Designing a minibinder for a Naegleria flavodoxin-like protein

A tyrosine on one of the target's helices is the landmark of this site, with a short loop to one side and a glutamate-rich helix nearby. The target is a flavodoxin-like domain-containing protein from Naegleria, and the binder is a 78-residue miniprotein. All structures and changes in binding described here are computed predictions, not experimental observations.

Target sequence: MSNTTKTILILYASQSGTSEYLSSQLYENLKLKLSDIVHNIQCDSIENFEQYFFNPLQQPTLYLFVISTSMEGSPPSSMSDFSDYISTQKAMTVFSNPNFEYSIFGNGNSNYEETYQQASRQFKEVLISKFNRNPLIECREGDQSEGNAESEFEEWESSIIHYFKRDD

Starting binder sequence: MRDLSGYSPEEQEVFRLLEAGHDPADVLRRKARGAGLSDEEVEAFVAFLEQFPHYSNPDVVLLAVAFARRFARERAAQ

Structure prediction before any mutation:
């Protein structure tokens, strides 16, 4: 399958700074390894989502969401306006657009038990169940209490790079 | 400190040093030098870490150490 993606947007929802740190590293590595394939790579907090969802769908765009879950299973407060947005009819036109592609990395802490990935999993469930959109690249999850957050994130990053460098 | 059993001995030392009050930047310097990074490379990783307002969070420092180690491994594989 040919890669047609023109833009990569990394959007992070960070509680304690870990998703911001991971996203900043991803941004630097994707710019280093993919800049001659995908010329528009950007990284920002999800709190600024509006500038990325009004007009990005005229071209194939891959949204890479890096989402932390709070101790109570809630999304970070920086994601609250975006969470309201996904309930709107405007969101339907964006997420249903064939130019919309995505993947999600969830960063959690299993000391929170069952809810430690709730923010990322709920968002993924909305995209799959309500909007019938499967991720372009397999979503992954890291667990701070298991010490695997960096290794899982690197596997996710490698999957993204492999997708763009595959010989189709 | 919470259960550290999922971490390597080196990673557990990062948590212990931070709990003992060591400067996060100095912890990263120590671990990056131990991974074989040059002084210039070490300071680049420290400068990148210090951009973040939450850089004193042990989980962020641990990620920074992990990325420095990955850099060293990738260089060795060239």

At the start, binder residues Phe48, Phe52, Val60, Leu63, Ala64 and Phe67 surround the target's Tyr21. Each variant is made from the best design so far, called the reference, and compared with it. Mutations are always in the binder, and they carry forward only when a variant becomes the reference.

1. What does Arg2→Leu + Arg70→Met do, when Arg2 only grazes the target and Arg70, on the binder's fourth helix, forms a salt bridge with target Glu154? The variant scores below the reference. Met70 rests against target Glu150 and Glu154 but cannot pair with their charges, and binder Tyr7 loses its hydrogen bond to the backbone of target Gln144. Either loss could matter, and the two mutations cannot be judged separately.

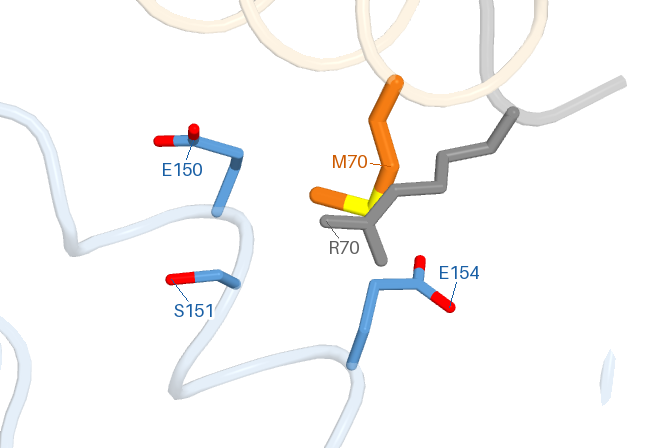
Arg70→Met, with the old side chain in gray, the new one in orange, and target Glu150, Ser151 and Glu154 in blue. The close-ups each come from a single predicted structure, whose polar contacts are dashed; the text counts only contacts that most of the models share.

2. How does Arg2→Gly + Val60→Thr fare, given that Arg2 is peripheral and Val60, on the fourth helix, lies against target Gly17, Thr18 and Tyr21? It scores below the reference. Thr60 keeps only Tyr21, and Gly2 makes no lasting contact. A hydroxyl may suit this close fit less well than a methyl group, though the glycine could also contribute.

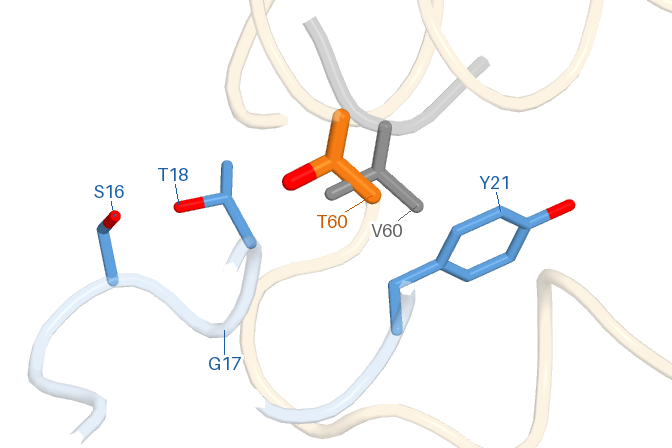
Val60→Thr beside target Ser16, Gly17, Thr18 and Tyr21.

3. What comes of Gly6→Lys + Gln51→Arg, where the loop glycine skims target Glu146 and the third-helix glutamine has no stable partner? This variant scores above the reference and replaces it. Lys6 lies along Glu146 and forms a salt bridge with it, while Arg51 only brushes target Glu28. The new charge pair is the likelier cause, but neither mutation is tested alone.

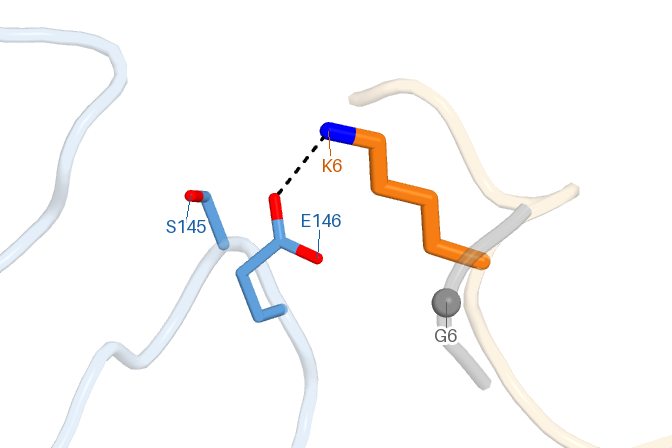
Gly6→Lys with target Ser145 and Glu146.

4. Does Phe45→Asn matter, at a third-helix position with no sustained target contact? The variant scores above the reference, so Asn45 is kept. It makes no lasting contact either, while binder Lys6 and Phe67 lose their close packing with target Glu146 and Tyr21, respectively. The contacts do not explain the gain.

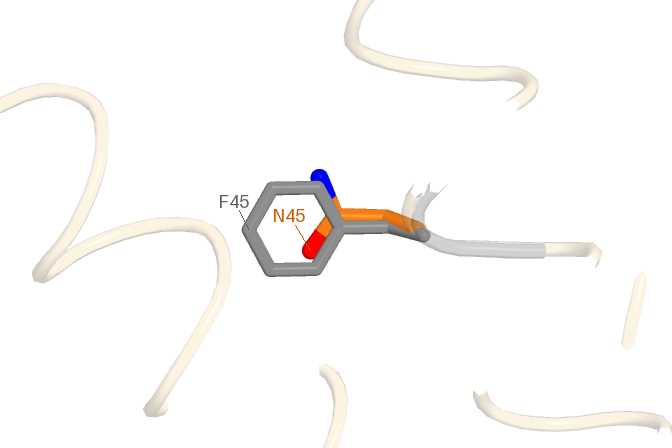
Phe45→Asn, with no target residue near enough to be drawn.

5. What happens with Leu49→Ile + Asp59→Asn, when Leu49 lightly touches target Tyr21 and Asp59 just reaches target Thr18 and Gln144? The pair scores below the reference. Ile49 settles against Tyr21 and Asn59 hydrogen-bonds to Gln144, but binder Tyr7 loses its bond to that residue's backbone. Binder Leu63 also leaves target Glu150, and binder Glu74 loses a salt bridge with target Lys33. The losses elsewhere seem to outweigh the local gains.

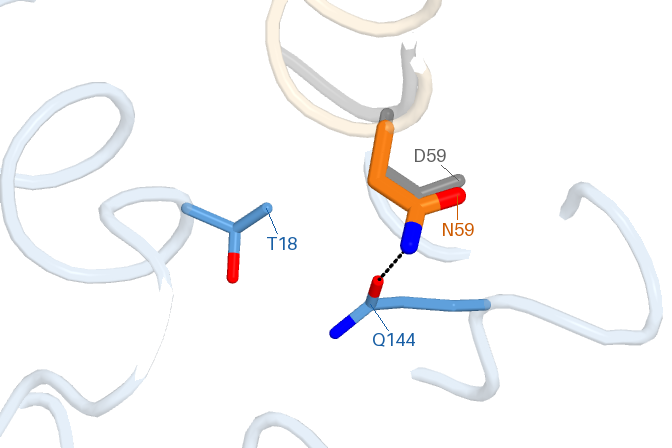
Asp59→Asn near target Thr18 and Gln144.

6. What is the effect of Phe48→Tyr, which adds a hydroxyl to a third-helix ring lying across target Tyr21, Ser24, Gln25 and Glu28? The result scores below the reference. Tyr48 hydrogen-bonds to the side chain and backbone of Ser24 but no longer rests on Glu28. The new bonds may not repay the cost of taking a hydroxyl out of water and altering the ring's fit.

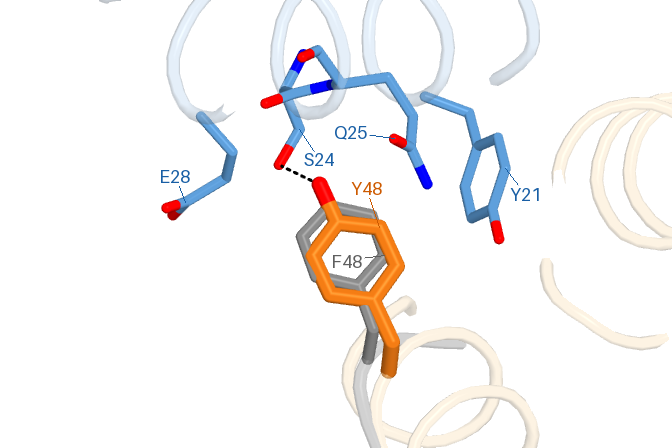
Phe48→Tyr against target Tyr21, Ser24, Gln25 and Glu28.

7. How does the design respond to Leu63→Arg, where the fourth-helix leucine sits among target Thr18, Tyr21, Leu22 and Glu150? It scores far below the reference. Arg63 gains a hydrogen bond to target Asn107 and a salt bridge with Glu150, while binder Arg70 loses its bridge to target Glu154. Burying a long, charged side chain in a largely nonpolar spot probably costs more than its polar contacts return.

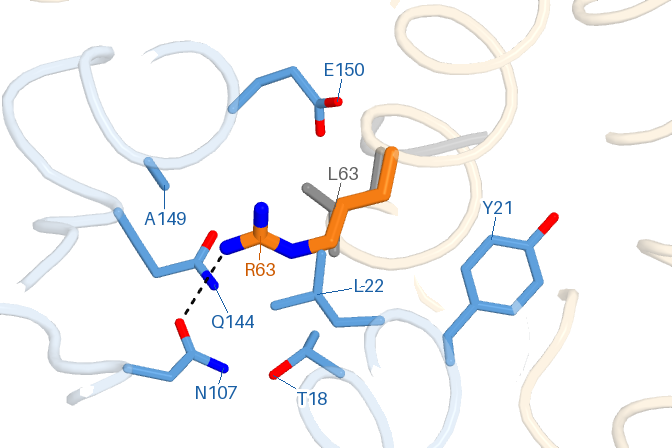
Leu63→Arg among target Thr18, Tyr21, Leu22, Asn107 and Glu150.

8. What about Arg70→Lys + Arg73→His, given that both arginines form salt bridges with target Glu154, and Arg70 also pairs with target Glu157 while lying near target Lys33? This variant scores far below the reference. Lys70 touches Glu154 without a salt bridge, and His73 has no stable contact. Arginine's reach and broad charged tip may matter here, beyond positive charge alone, though each mutation's share is unknown.

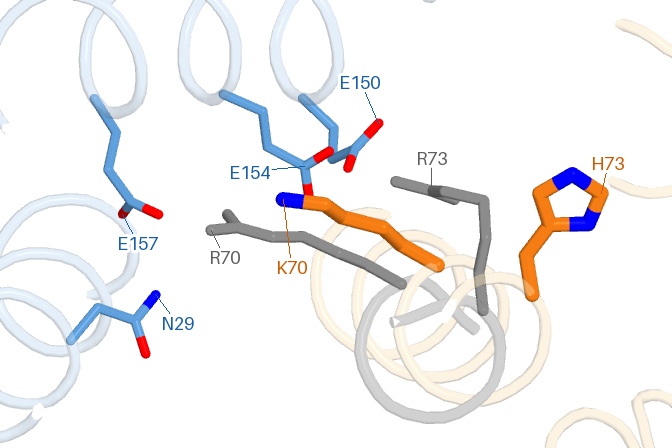
Arg70→Lys + Arg73→His with target Asn29, Glu150, Glu154 and Glu157.

9. Where does Glu11→Gln lead, on the first helix, whose glutamate makes only glancing contact with target Gly147? It scores above the reference and is carried forward. Gln11 hydrogen-bonds to the backbone of Gly147, although binder Arg70 loses its bridge to target Glu154. An amide can donate a hydrogen bond where a carboxylate cannot, and shedding a negative charge near an acidic surface plausibly helps too.

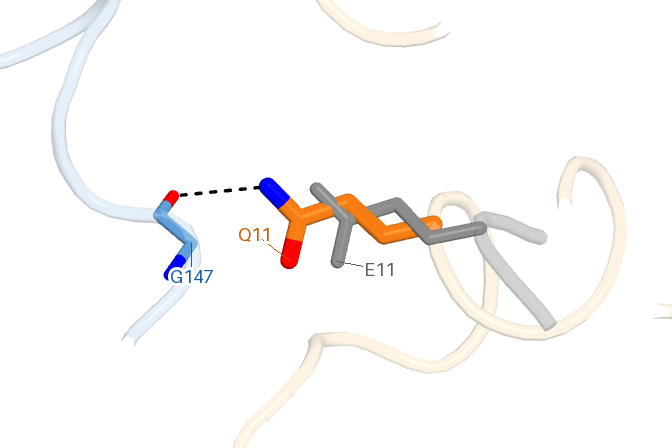
Glu11→Gln next to target Gly147.

10. What follows from Arg30→Glu + Phe52→Asn, when Arg30 on the second helix has no regular target partner and the loop residue Phe52 covers target Glu20, Tyr21 and Ser24? The variant scores above the reference, and both mutations stay. Asn52 hydrogen-bonds to the backbone of target Gly17, binder Pro53 now meets Glu20, and Glu30 remains out of contact. The loop's new fit is a plausible cause, but an indirect effect of Glu30 cannot be excluded.

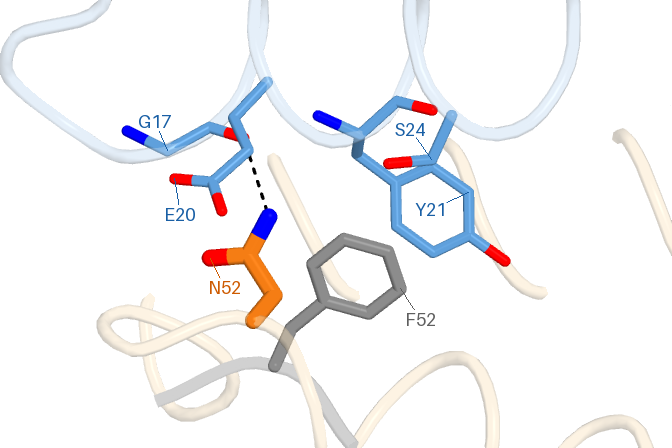
Phe52→Asn with target Gly17, Glu20, Tyr21 and Ser24.

11. How does Arg73→Glu turn out, reversing the charge of a residue paired with target Glu154? It scores below the reference. Glu73 holds no contact with the target, and binder Arg70 resumes its bridge to Glu154. That apparently does not make up for placing an acid beside an acidic helix.

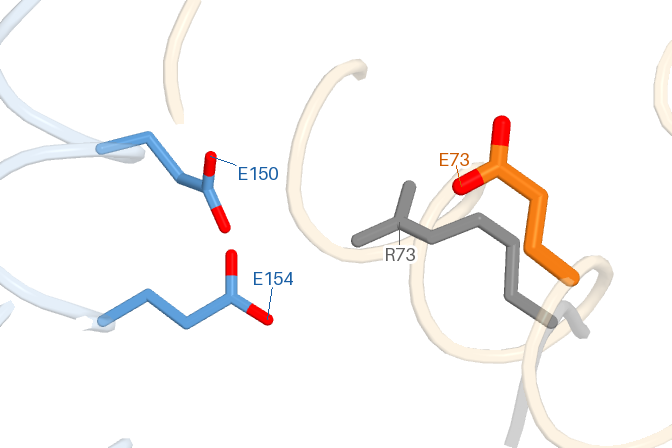
Arg73→Glu near target Glu150 and Glu154.

12. What does Leu63→Phe bring, putting a larger nonpolar group where leucine contacts target Thr18, Tyr21, Leu22 and Glu150? The variant scores below the reference. Phe63 keeps those partners and adds target Ala149, but binder Phe67 loses Glu150 and binder Pro53 loses target Glu20. The ring may be bulky enough to shift the surrounding interface.

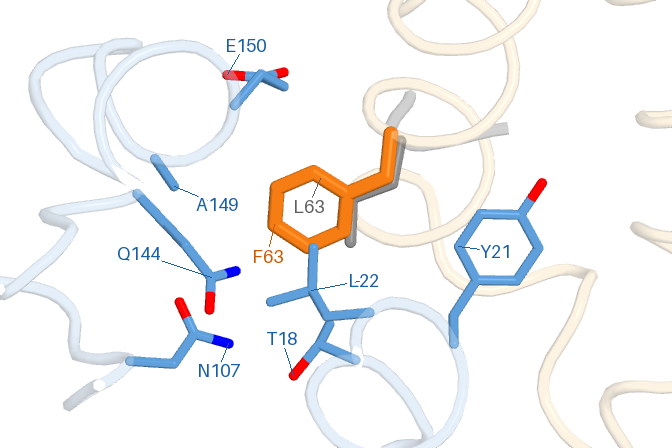
Leu63→Phe among target Thr18, Tyr21, Leu22, Ala149 and Glu150.

13. How does Phe48→His + Leu63→Pro compare, changing two residues that both press against target Tyr21? Together they score below the reference. His48 hydrogen-bonds to target Ser24 but gives up target Glu28, and neither Pro63 nor binder Val60 now rests on target Thr18. Proline tends to distort a helix and histidine is more polar than phenylalanine, so either could be responsible.

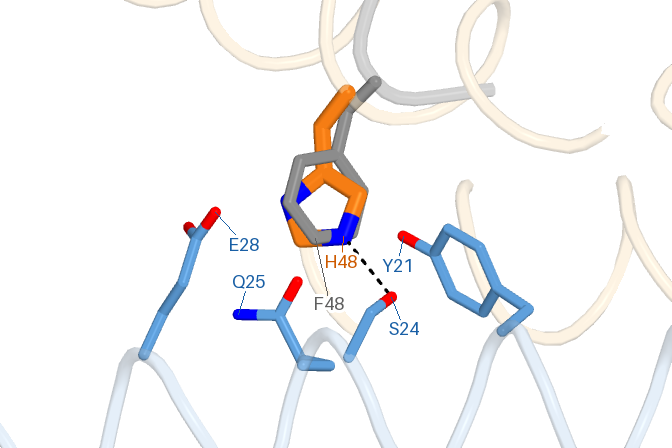
Phe48→His beside target Tyr21, Ser24, Gln25 and Glu28.

14. What if the same two neighbors of target Tyr21 trade side chains, as Phe48→Leu + Leu63→Phe? The swap scores below the reference. Leu48 keeps target Tyr21, Ser24 and Gln25 but misses Glu28. Phe63 again reaches target Ala149, while binder Phe67 exchanges target Glu150 for Phe153. Each position seems to need a particular shape as well as nonpolar character.

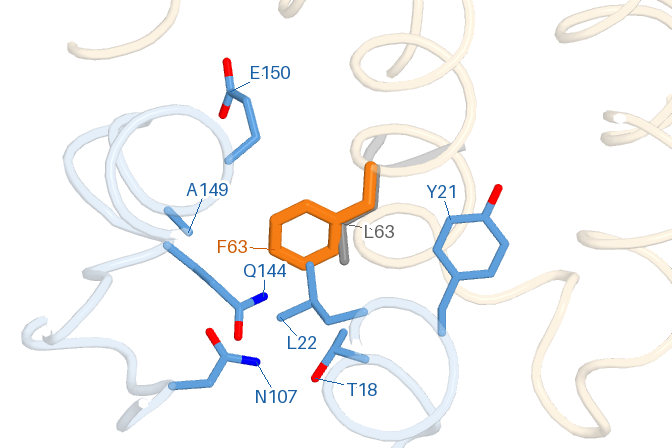
Leu63→Phe with target Thr18, Tyr21, Leu22, Ala149 and Glu150.

15. What results from Ala64→Val + Phe67→Tyr on the fourth helix, where Ala64 touches target Tyr21 and Phe67 spans target Tyr21, Leu22, Gln25 and Glu150? The variant scores far below the reference. Both new residues keep those partners, but binder Phe48 loses target Ser24 and Gln25, and binder Gln11 loses its bond to target Gly147. Added bulk near Tyr21 may wedge the surfaces apart, with either mutation or both at fault.

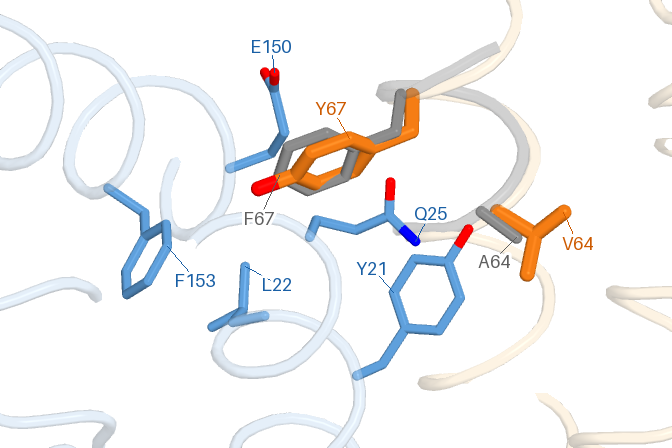
Ala64→Val + Phe67→Tyr with target Tyr21, Leu22, Gln25, Glu150 and Phe153.

16. How does Arg70→Glu do, given that the arginine sits near the like charge of target Lys33, leans on target Glu154 and pairs with target Glu157? It scores below the reference. Glu70 lies close to target Glu150 and Glu154, and binder Arg73 loses its salt bridge. Repulsion between the acids is the likely reason.

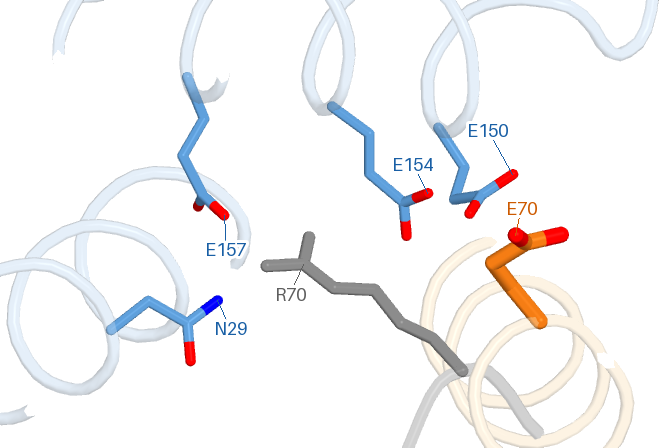
Arg70→Glu near target Asn29, Glu150, Glu154 and Glu157.

17. What is the outcome of Asp59→Ala + Leu63→Phe, when Asp59 rests against target Gln144 and Leu63 against target Thr18, Tyr21, Leu22 and Glu150? This pair scores far below the reference. Ala59 hardly reaches the target, and Phe63 again adds target Ala149 as binder Phe67 loses Glu150. Since Leu63→Phe alone costs less against the same reference, Asp59 probably contributes, at least alongside Phe63.

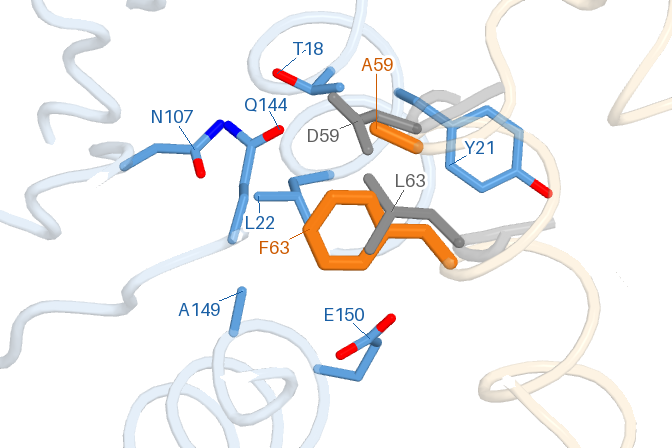
Asp59→Ala + Leu63→Phe among target Thr18, Tyr21, Leu22, Gln144, Ala149 and Glu150.

The best design overall comes from variant 10 and carries Gly6→Lys + Glu11→Gln + Arg30→Glu + Phe45→Asn + Gln51→Arg + Phe52→Asn. It scores far above the starting design, and its interface is predicted with confidence.

Final binder sequence: MRDLSKYSPEQQEVFRLLEAGHDPADVLREKARGAGLSDEEVEANVAFLERNPHYSNPDVVLLAVAFARRFARERAAQ

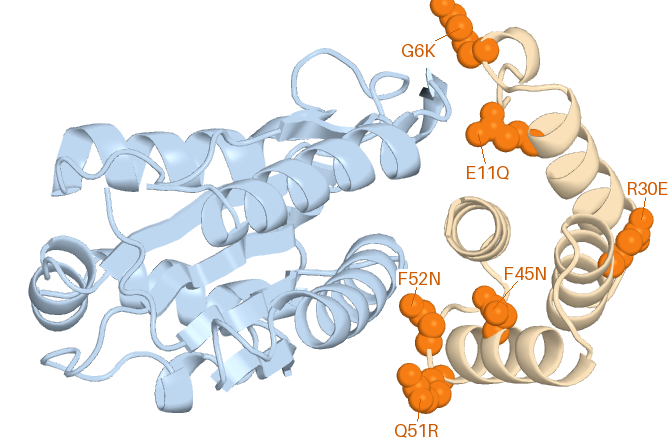
The whole final complex, with the target in pale blue, the binder in pale orange and the side chains that differ from the start as orange spheres.

The predictions favor a closely fitted nonpolar core around target Tyr21, made of binder Phe48, Val60, Leu63, Ala64 and Phe67. Every variant that alters this core scores below its reference, even when it adds hydrogen bonds. The evidence is most direct for phenylalanine at 48 and leucine at 63, since the other positions change only in pairs.

At the rim, the predictions favor positive side chains facing the target's acids: binder Lys6 at target Glu146, and binder Arg70 and Arg73 at target Glu157 and Glu154. They also favor neutral polar groups that bond to the target's backbone, with binder Gln11 at target Gly147 and, less certainly, binder Asn52 at target Gly17. Binder Tyr7 and Asn57 make similar bonds to target Gln144 and Ser16, though neither is varied, and binder Asp59 appears worth keeping beside Gln144.

For predicted binding, the things to avoid in the binder are charge or extra bulk at 63, a more polar ring at 48, joint enlargement of 64 and 67, and acids at 70 or 73.